# Fitting an antibody to a charged face of Rap guanine nucleotide exchange factor 2

How does an antibody grip a surface that water already suits? Our site, on the N-terminal Ras-GEF domain of human Rap guanine nucleotide exchange factor 2, was largely helical and mixed acidic, basic and nonpolar side chains. Burying a charge costs hydration, which a binder must somehow repay.

The target sequence: KGHIVIKGTSERLTMHLVEEHSVVDPTFIEDFLLTYRTFLSSPMEVGKKLLEWFNDPSLRDKVTRVVLLWVNNHFNDFEGDPAMTRFLEEFENNLEREKMGGHLRLLNIACAAK

The starting antibody Fv: VH: QVQLQQSGPRLVRPSQTLSLTCAISGDSVSSGSAYWSWIRQSPSRGLEWLGRTLPNRPSRNYYAVSVKSRITVNPDTSRNQFTLQLNSVTPEDTALYYCARIPIDEDSVYHFDYWGQGTLVTVSS VL: QSALTQPASVSGSPGQSITISCTGTSSDIGGYDLVSWYQQHPDKAPKVLLYDVSKRASGVSSRFSGSKSGNTASLTISGLQAEDQADYHCSSRAGDHQNVFGGGTKLTVL

Predicted starting complex, target first:
């Protein structure tokens, strides 16, 4: 679902994480997280973009929702991967810096449950 | 209403381990909504932050550089409390010790909103 | 050694305004907007007055206000009252997930 165009589309599919989603495709983020390994070589390719986009205030809430969904439903992408562990630590530090304590609390709860 | 109640010895001999306990009421140590911290106060150094713990998240435990080789802050979820252990104490560790909560909320993650009553600890032979 | 510098003492008369400074570096006060202020009466634990530079904690009088410019944070107490006589401490986030305090300021109300 959502992998019709392959060449040139990996970057566009990834960018779509922070774009508006229609009512017709309300599950795009979950579908992306299930399938990105078919067109990206590692989880950290997604992680780098999320860290970059976090610096843009207009994208910050959307990026944070993606990270929460990733941890809640796809935590295996983080287990045993030092790069992804460092990604989470940096993302948590970014939430603290931007005074997003409510989001940080949810992330802390999600990570602790694993 | 969150309350922090401290307990522990008031006299510790040099080279021994200082252990203090902070019991929490009105909140859960393991809620994920707060860090739990120790701070001490002496005439020569004033207030000095020692460390904090976020239960079940050891990567989020941090300790002051000055004591990090000797300190552990441990949550105890079954008793809804947390402890300070400071090893190899010297007379320079003589101070009034406080436990405190750092709330994780929408506004801030770096202030101490509730404090224990304080425990004066003397390190002397 | 405290990482943040406060004056050792300040004084004022009832009704006046006073300001207590707290000076750090670009690695703490200058690098973060995470300054807090605490009031401590004799033989009592500190009590938070302000956090995030200027936000008042619940139940704290609007006579207490905070600001920051560069590496210096300030606590201002207007309409000084006898019960304001206490020690005042500033605190800030510092690098490497550290928290640092000032040396404290004794406020005397004359």
């Amino acid at each position: 679902k959502g992998h019709i165009v392959i060449k040139g589309t990996s970057e566009r599919l990834t960018m779509h994480l922070v774009e508006e989603h229609s009512v017709v495709d309300p599950t795009f983020i979950e579908d992306f997280l299930l399938t990105y390994r078919t067109f990206l070589s590692s989880p950290m390719e997604v992680g780098k973009k999320l860290l970059e986009w976090f610096n843009d205030p207009s994208l910050r809430d959307k990026v944070t929702r993606v990270v929460l969904l990733w941890v809640n439903n796809h935590f295996n992408d983080f287990e045993g991967d030092p790069a992804m562990t460092r990604f989470l630590e940096e993302f948590e530090n970014n939430l603290e810096r931007e005074k997003m304590g409510g989001h940080l609390r949810l992330l802390n709860i999600a990570c602790a449950a694993k | 209403q969150v309350q922090l109640q401290q307990s522990g010895p008031r006299l510790v001999r040099p080279s021994q381990t200082l252990s203090l306990t902070c019991a929490i009421s009105g909140d859960s140590v393991s809620s994920g909504s707060a860090y739990w911290s120790w701070i001490r106060q002496s005439p020569s150094r004033g207030l000095e932050w020692l460390g904090r713990t976020l239960p079940n998240r050891p990567s989020r435990n941090y300790y002051a550089v000055s004591v990090k080789s000797r300190i552990t802050v441990n949550p105890d979820t079954s008793r809804n409390q947390f402890t300070l252990q400071l090893n190899s104490v010297t007379p320079e560790d003589t101070a009034l010790y406080y436990c405190a909560r750092i709330p994780i909320d929408e506004d801030s993650v770096y202030h101490f909103d509730y404090w224990g009553q304080g425990t004066l600890v003397t390190v002397s032979s | 050694q405290s990482a943040l510098t406060q004056p050792a003492s300040v004084s004022g008369s009832p009704g006046q305004s006073i300001t207590i400074s707290c000076t750090g570096t670009s690695s703490d006060i200058g690098g973060y907007d995470l300054v807090s202020w605490y009031q401590q009466h004799p033989d009592k634990a500190p009590k938070v007055l302000l956090y995030d530079v200027s936000k008042r904690a619940s139940g704290v009088s609007s006579r207490f206000s905070g600001s920051k410019s560069g590496n210096t944070a300030s606590l201002t107490i207007s309409g000084l009252q006898a019960e304001d006589q206490a020690d005042y401490h500033c605190s800030s986030r510092a690098g490497d997930h550290q928290n640092v305090f000032g040396g404290g300021t004794k406020l005397t109300v004359l």

Everything said here about structure and binding came from computed predictions, not measurements. Each round applied swaps to the best design so far, the incumbent. Antibody residues are marked VH or VL, target residues are unmarked, and numbering runs sequentially along each chain.

## Round 1: VH Leu54→Asp, VH Val109→His, VL Arg93→His

These swaps lay in CDR-H2, H3 and L3. The starting antibody had no reliable placement, so the old residues had no assignable partners. Predicted affinity fell, and the start remained the incumbent. The variant could not be placed reliably either, leaving the decline unexplained.

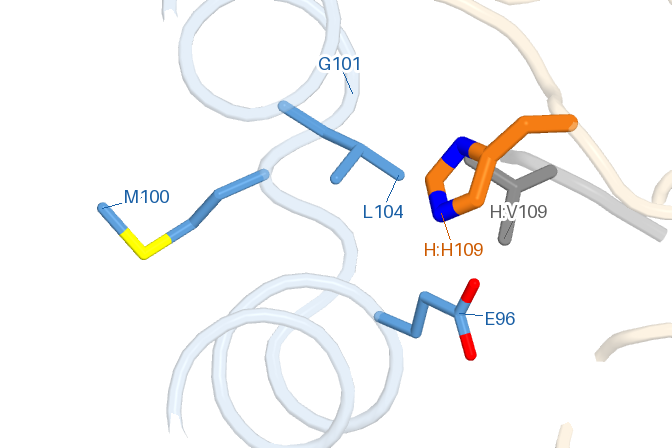
VH Val109→His, with the old side chain gray, the new one orange, and target Glu96, Met100, Gly101 and Leu104 blue. In every panel, a dashed line is a polar contact in that particular model; the text follows the consensus of the predictions, so the two can differ.

## Round 2: VH Ser33→Leu, VL Leu34→Asp

CDR-H1 gained a nonpolar side chain and CDR-L1 an acid, again at positions without known partners. The result was expected to be a stronger binder and became the incumbent. In the pose that emerged, VH Leu33 rested against Arg105, while VL Asp34 formed a salt bridge with Lys99. Either contact could have helped settle the antibody.

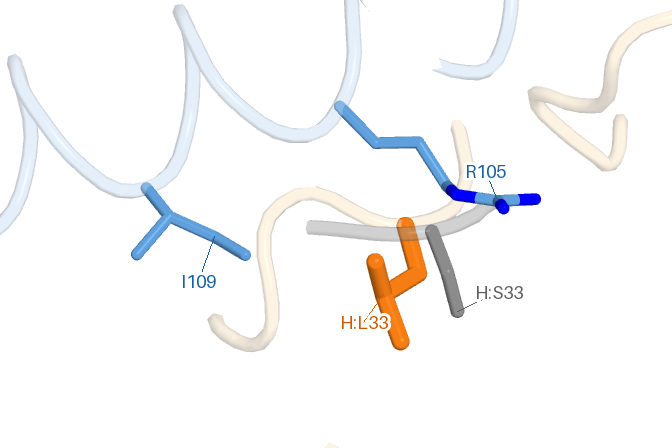
VH Ser33→Leu, with target Arg105 and Ile109.

## Round 3: VH Glu106→Leu, VH Val109→Arg, VL Asp33→Tyr

In CDR-H3, VH Glu106 had grazed Lys99, Gly101 and Gly102, and VH Val109 had leaned on Glu96. VL Asp33 had brushed Lys99. Predicted affinity fell sharply, and the swaps were dropped. No dependable pose remained, but removing two acids near a lysine may have spoiled the charge match.

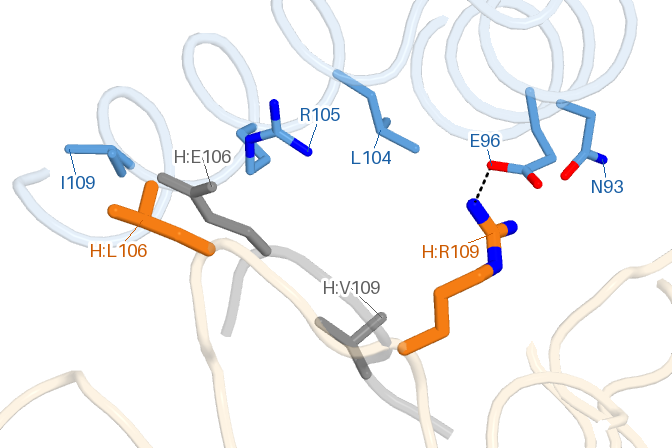
VH Glu106→Leu and VH Val109→Arg, the old binder overlaid on the new pose, with target Asn93, Glu96, Leu104, Arg105 and Ile109.

## Round 4: VH Glu106→Asp, VL Tyr32→Leu

The same loosely engaged VH glutamate was shortened by one carbon, while CDR-L1 lost a tyrosine with no lasting partner. Predicted affinity rose, and both swaps stayed. VH Asp106 hydrogen-bonded to the Gly102 backbone, although VL Asp34 lost its bridge to Lys99. The shorter acid may have been easier to hold in place, but its contribution was not isolated.

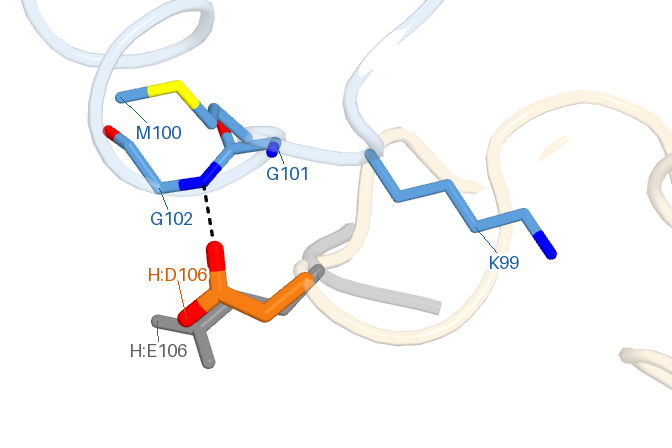
VH Glu106→Asp, with target Lys99 through Gly102.

## Round 5: VH Leu33→Asn, VL His97→Lys, VL Asn99→Tyr

VH Leu33 had touched Arg105. In CDR-L3, VL His97 had lain against Asn93, and VL Asn99 had made no consistent contact. This combination took over as incumbent, expected to be a stronger binder. VH Asn33 still met Arg105, VL Tyr99 stayed unengaged, and VL Lys97 paired with Glu89. A flexible positive side chain plausibly suited this acidic stretch, though VH contacts also rearranged.

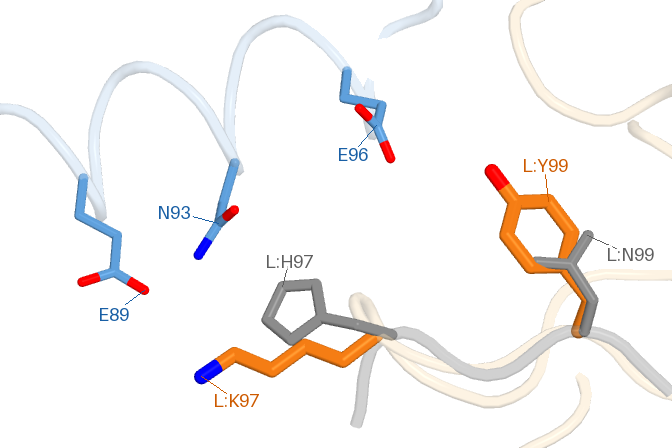
VL His97→Lys and VL Asn99→Tyr, with target Glu89, Asn93 and Glu96.

## Round 6: VH Pro55→Asp, VH Asp106→Glu, VL Lys97→His

VH Pro55, in CDR-H2, had lacked a regular partner, whereas VH Asp106 had held the Gly102 backbone and VL Lys97 had bridged to Glu89. The incumbent survived, because predicted affinity fell. VH Asp55 found no partner, VH Glu106 only skimmed the target, and VL His97 returned to Asn93. Losing both earlier interactions, along with CDR-H2 bonds to Glu92, probably contributed.

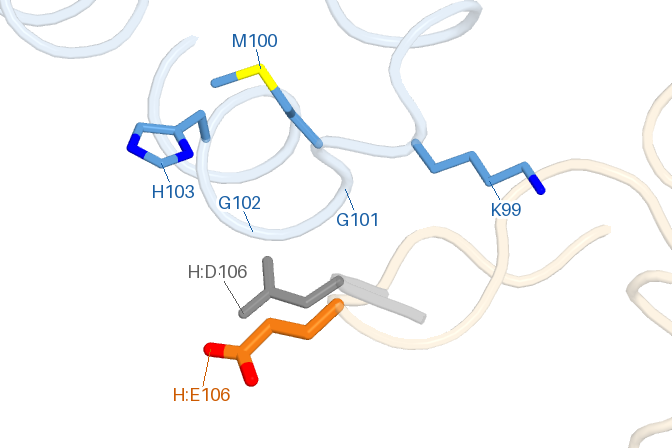
VH Asp106→Glu, with target Lys99 through His103.

## Round 7: VH Asp106→His, VH Tyr110→Arg

Both CDR-H3 residues had hydrogen-bonded to target backbone, the aspartate at Gly102 and the tyrosine at Glu96 and Arg97. Predicted affinity held about level, and the incumbent stayed. Both replacements made only glancing contact, but VL Arg93 gained a salt bridge to Glu96, perhaps compensating. The Gly102 bond thus seemed dispensable.

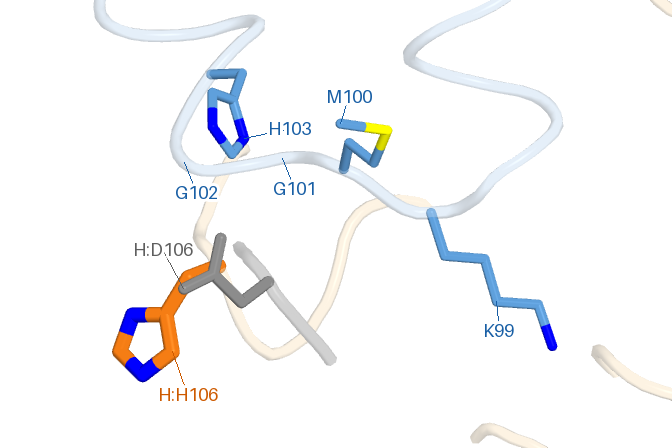
VH Asp106→His, with target Lys99 through His103.

## Round 8: VH Arg52→His, VH Arg57→Met, VH Ser59→Gly

Within CDR-H2, VH Arg52 had paired with Glu96, VH Arg57 had paired with Glu92 and touched Cys111, and VH Ser59 had contacted Glu89 and Glu92. Expected to be a much weaker binder, the variant was discarded. Its placement became uncertain, plausibly because two positive charges facing the glutamates vanished together.

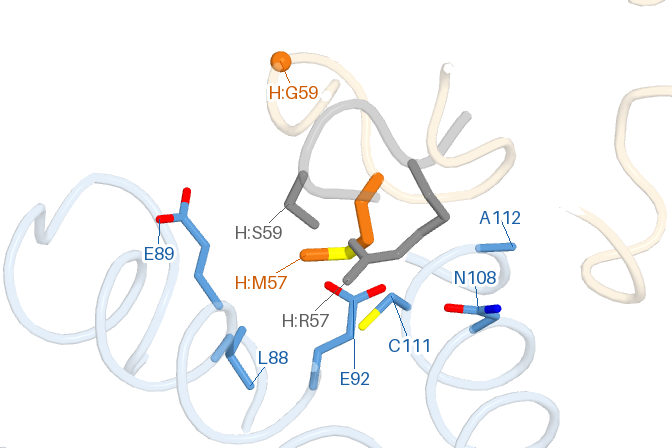
VH Arg57→Met and VH Ser59→Gly, with target Leu88, Glu89, Glu92, Asn108, Cys111 and Ala112.

## Round 9: VH Leu54→Gly, VH Arg60→Gly

Two CDR-H2 side chains were removed. The leucine had rested on Asn108, and the arginine had bridged to Glu92 and Glu96 and hydrogen-bonded to Asn93. Predicted affinity scarcely moved, so the incumbent remained. Neither glycine engaged the target, but the pose shifted, bringing VH Pro55 onto Asn108 and VH Arg57 onto Phe75. That repacking may have offset the losses.

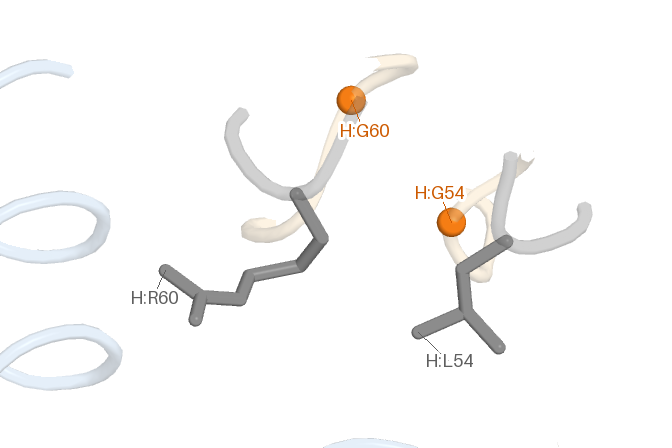
VH Arg60→Gly and VH Leu54→Gly, the old binder overlaid on the new pose, with no target residue near enough to draw.

## Round 10: VH Gly32→Asp, VL Asp33→Trp

VH Gly32, in CDR-H1, had just reached Arg105, while VL Asp33 by now held Lys99 through a salt bridge and a backbone hydrogen bond. Predicted affinity fell, and neither swap was kept. VH Asp32 met Ile109, and VL Trp33 lay against Arg97. This packing probably repaid too little for the lost bonds to Lys99.

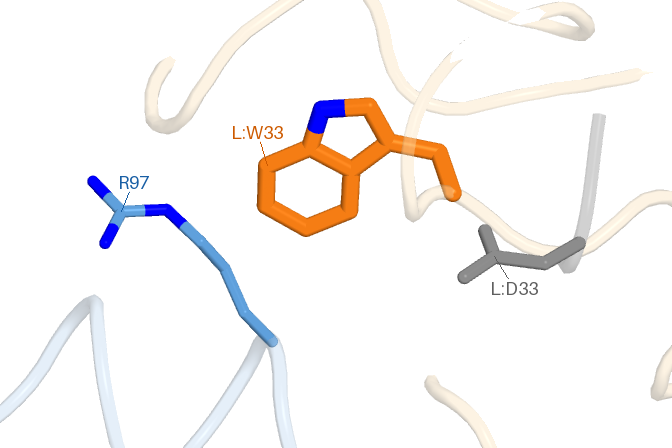
VL Asp33→Trp, the old binder overlaid on the new pose, with target Arg97.

## Round 11: VH Pro58→Leu, VH Ser59→Gly, VH Asp105→Glu

In CDR-H2, VH Pro58 had been unengaged, and VH Ser59 had touched Glu89 and hydrogen-bonded to Glu92. In CDR-H3, VH Asp105 had skimmed Lys99, Gly101, Gly102 and Arg105. Predicted affinity rose, making this the incumbent.

VH Leu58 nestled against Phe75 and Leu88, VH Gly59 gave up the serine's contacts, and VH Glu105 remained peripheral. Meanwhile VH Arg57 left Glu92 for Glu79 and Phe75. Covering nonpolar surface was a likely benefit, perhaps helped by glycine's flexibility, though the swaps were not tested separately.

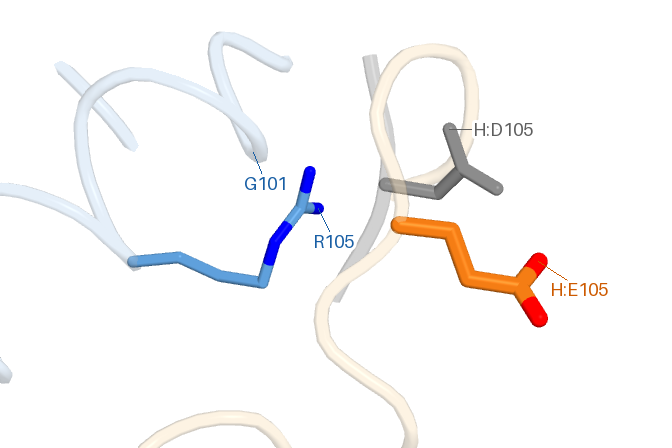
VH Asp105→Glu, with target Gly101 and Arg105.

## Round 12: VH Arg57→Trp, VL Asp96→Tyr

VH Arg57 had lain along Phe75, Cys111 and Lys114, bridging to Glu79 and bonding to target backbone. VL Asp96, in CDR-L3, had touched Asn93 and paired with Arg97, despite sitting near Glu90. The prediction was a weaker binder, so the incumbent stood. VH Trp57 still covered Phe75 and Cys111, while VL Tyr96 merely grazed Asn93. Aromatic bulk apparently could not replace two salt bridges.

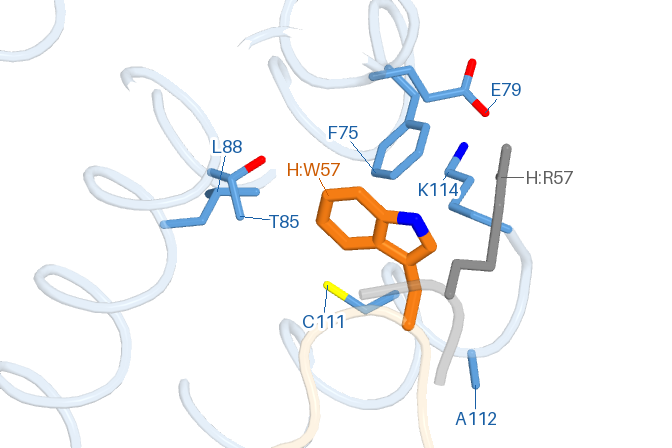
VH Arg57→Trp, with target residues including Phe75, Glu79, Cys111 and Lys114.

## Round 13: VH Leu54→Tyr, VH Val109→Gln

The CDR-H2 leucine had only brushed Asn108, and the CDR-H3 valine had pressed against Glu96. Predicted affinity fell steeply, and both swaps were rejected. VH Tyr54 hydrogen-bonded to Glu92 and Asn108, but VH Gln109 made only faint contact, and VH Asn33 and VH Arg57 slipped off Arg105 and Phe75 respectively. The larger, more polar residues may have disturbed the surrounding fit.

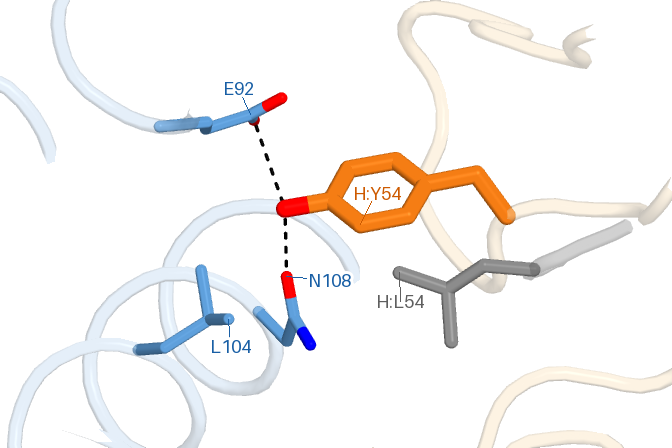
VH Leu54→Tyr, with target Glu92, Leu104 and Asn108.

## Round 14: VH Arg57→Val, VH Arg60→His

VH Arg57 had held its network around Glu79, while VH Arg60 had bridged to Glu92, touched Glu89 and bonded to the Thr85 backbone. This variant was expected to be a weaker binder and was set aside. VH Val57 preserved the packing, and VH His60 hydrogen-bonded to Glu89 and Glu92. Both salt bridges disappeared, however, and VH Leu58 left Phe75, which together probably explained the decline.

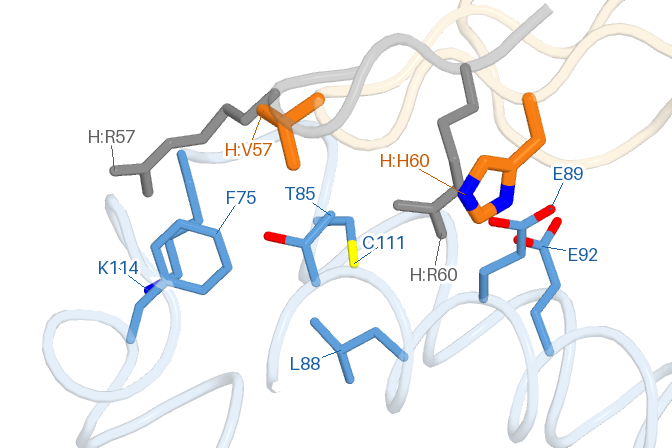
VH Arg57→Val and VH Arg60→His, with target residues including Phe75, Glu89, Glu92 and Cys111.

## Round 15: VH Arg60→His, VH Glu105→His

The arginine serving Thr85, Glu89 and Glu92 now changed alongside a glutamate that had skirted Gly101, Gly102 and Arg105. Predicted affinity fell, leaving the incumbent in place. VH His60 bonded to Glu89, VH His105 made a backbone hydrogen bond with Gly101, and framework VH Tyr62 lost Glu89. Histidine, shorter and mostly neutral, was probably a poor substitute for arginine opposite Glu92.

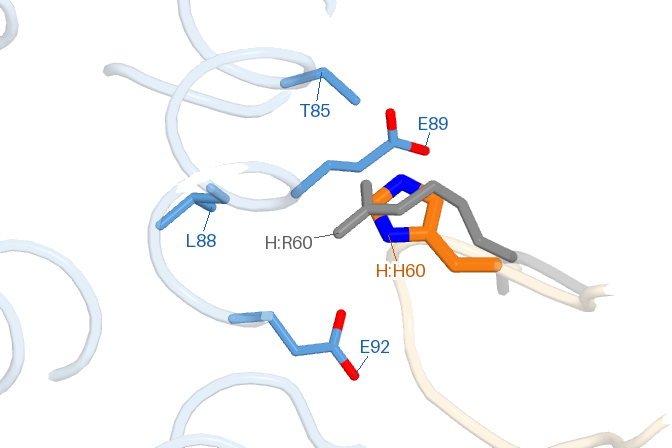
VH Arg60→His, with target Thr85, Leu88, Glu89 and Glu92.

## What this target wanted

The best design came from round 11 and also carried the surviving swaps of rounds 2, 4 and 5. It was expected to be a far stronger binder than the start, with moderate confidence in its modelled interface.

Its sequence: VH: QVQLQQSGPRLVRPSQTLSLTCAISGDSVSSGNAYWSWIRQSPSRGLEWLGRTLPNRLGRNYYAVSVKSRITVNPDTSRNQFTLQLNSVTPEDTALYYCARIPIEDDSVYHFDYWGQGTLVTVSS VL: QSALTQPASVSGSPGQSITISCTGTSSDIGGLDDVSWYQQHPDKAPKVLLYDVSKRASGVSSRFSGSKSGNTASLTISGLQAEDQADYHCSSRAGDKQYVFGGGTKLTVL

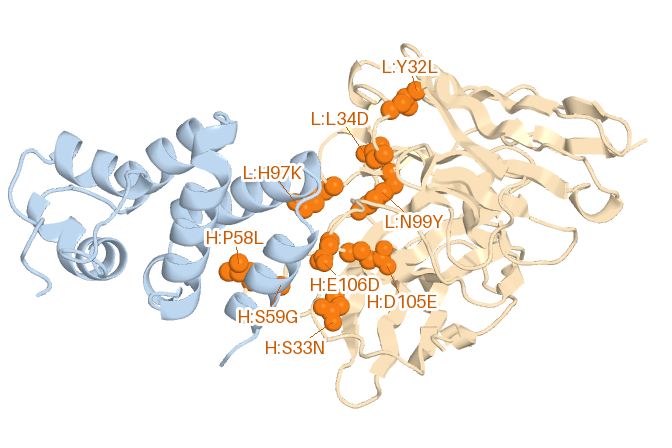
The final complex, with the target pale blue, the antibody pale orange, and side chains differing from the start as orange spheres.

The predictions favored positive side chains facing the target's glutamates: VH Arg52 and VL Lys97 at Glu96, VH Arg57 at Glu79, and VH Arg60 at Glu92, although an earlier design tolerated losing the last as its pose shifted. They favored acids facing its basic residues: VH Asp106 at Arg105, VL Asp96 at Arg97, and VL Asp52 and VL Asp33 around Lys99. Aliphatic packing completed the fit, with VH Leu58 on Phe75 and Leu88, VH Ile104 on Leu104, and compact VH Val109 against Glu96.

They disfavored trading salt bridges for neutral packing, stripping several arginines from CDR-H2, and placing polar or charged replacements at VH positions 54 and 109. Because swaps always came in groups, these preferences were firmer as patterns than as verdicts on single residues.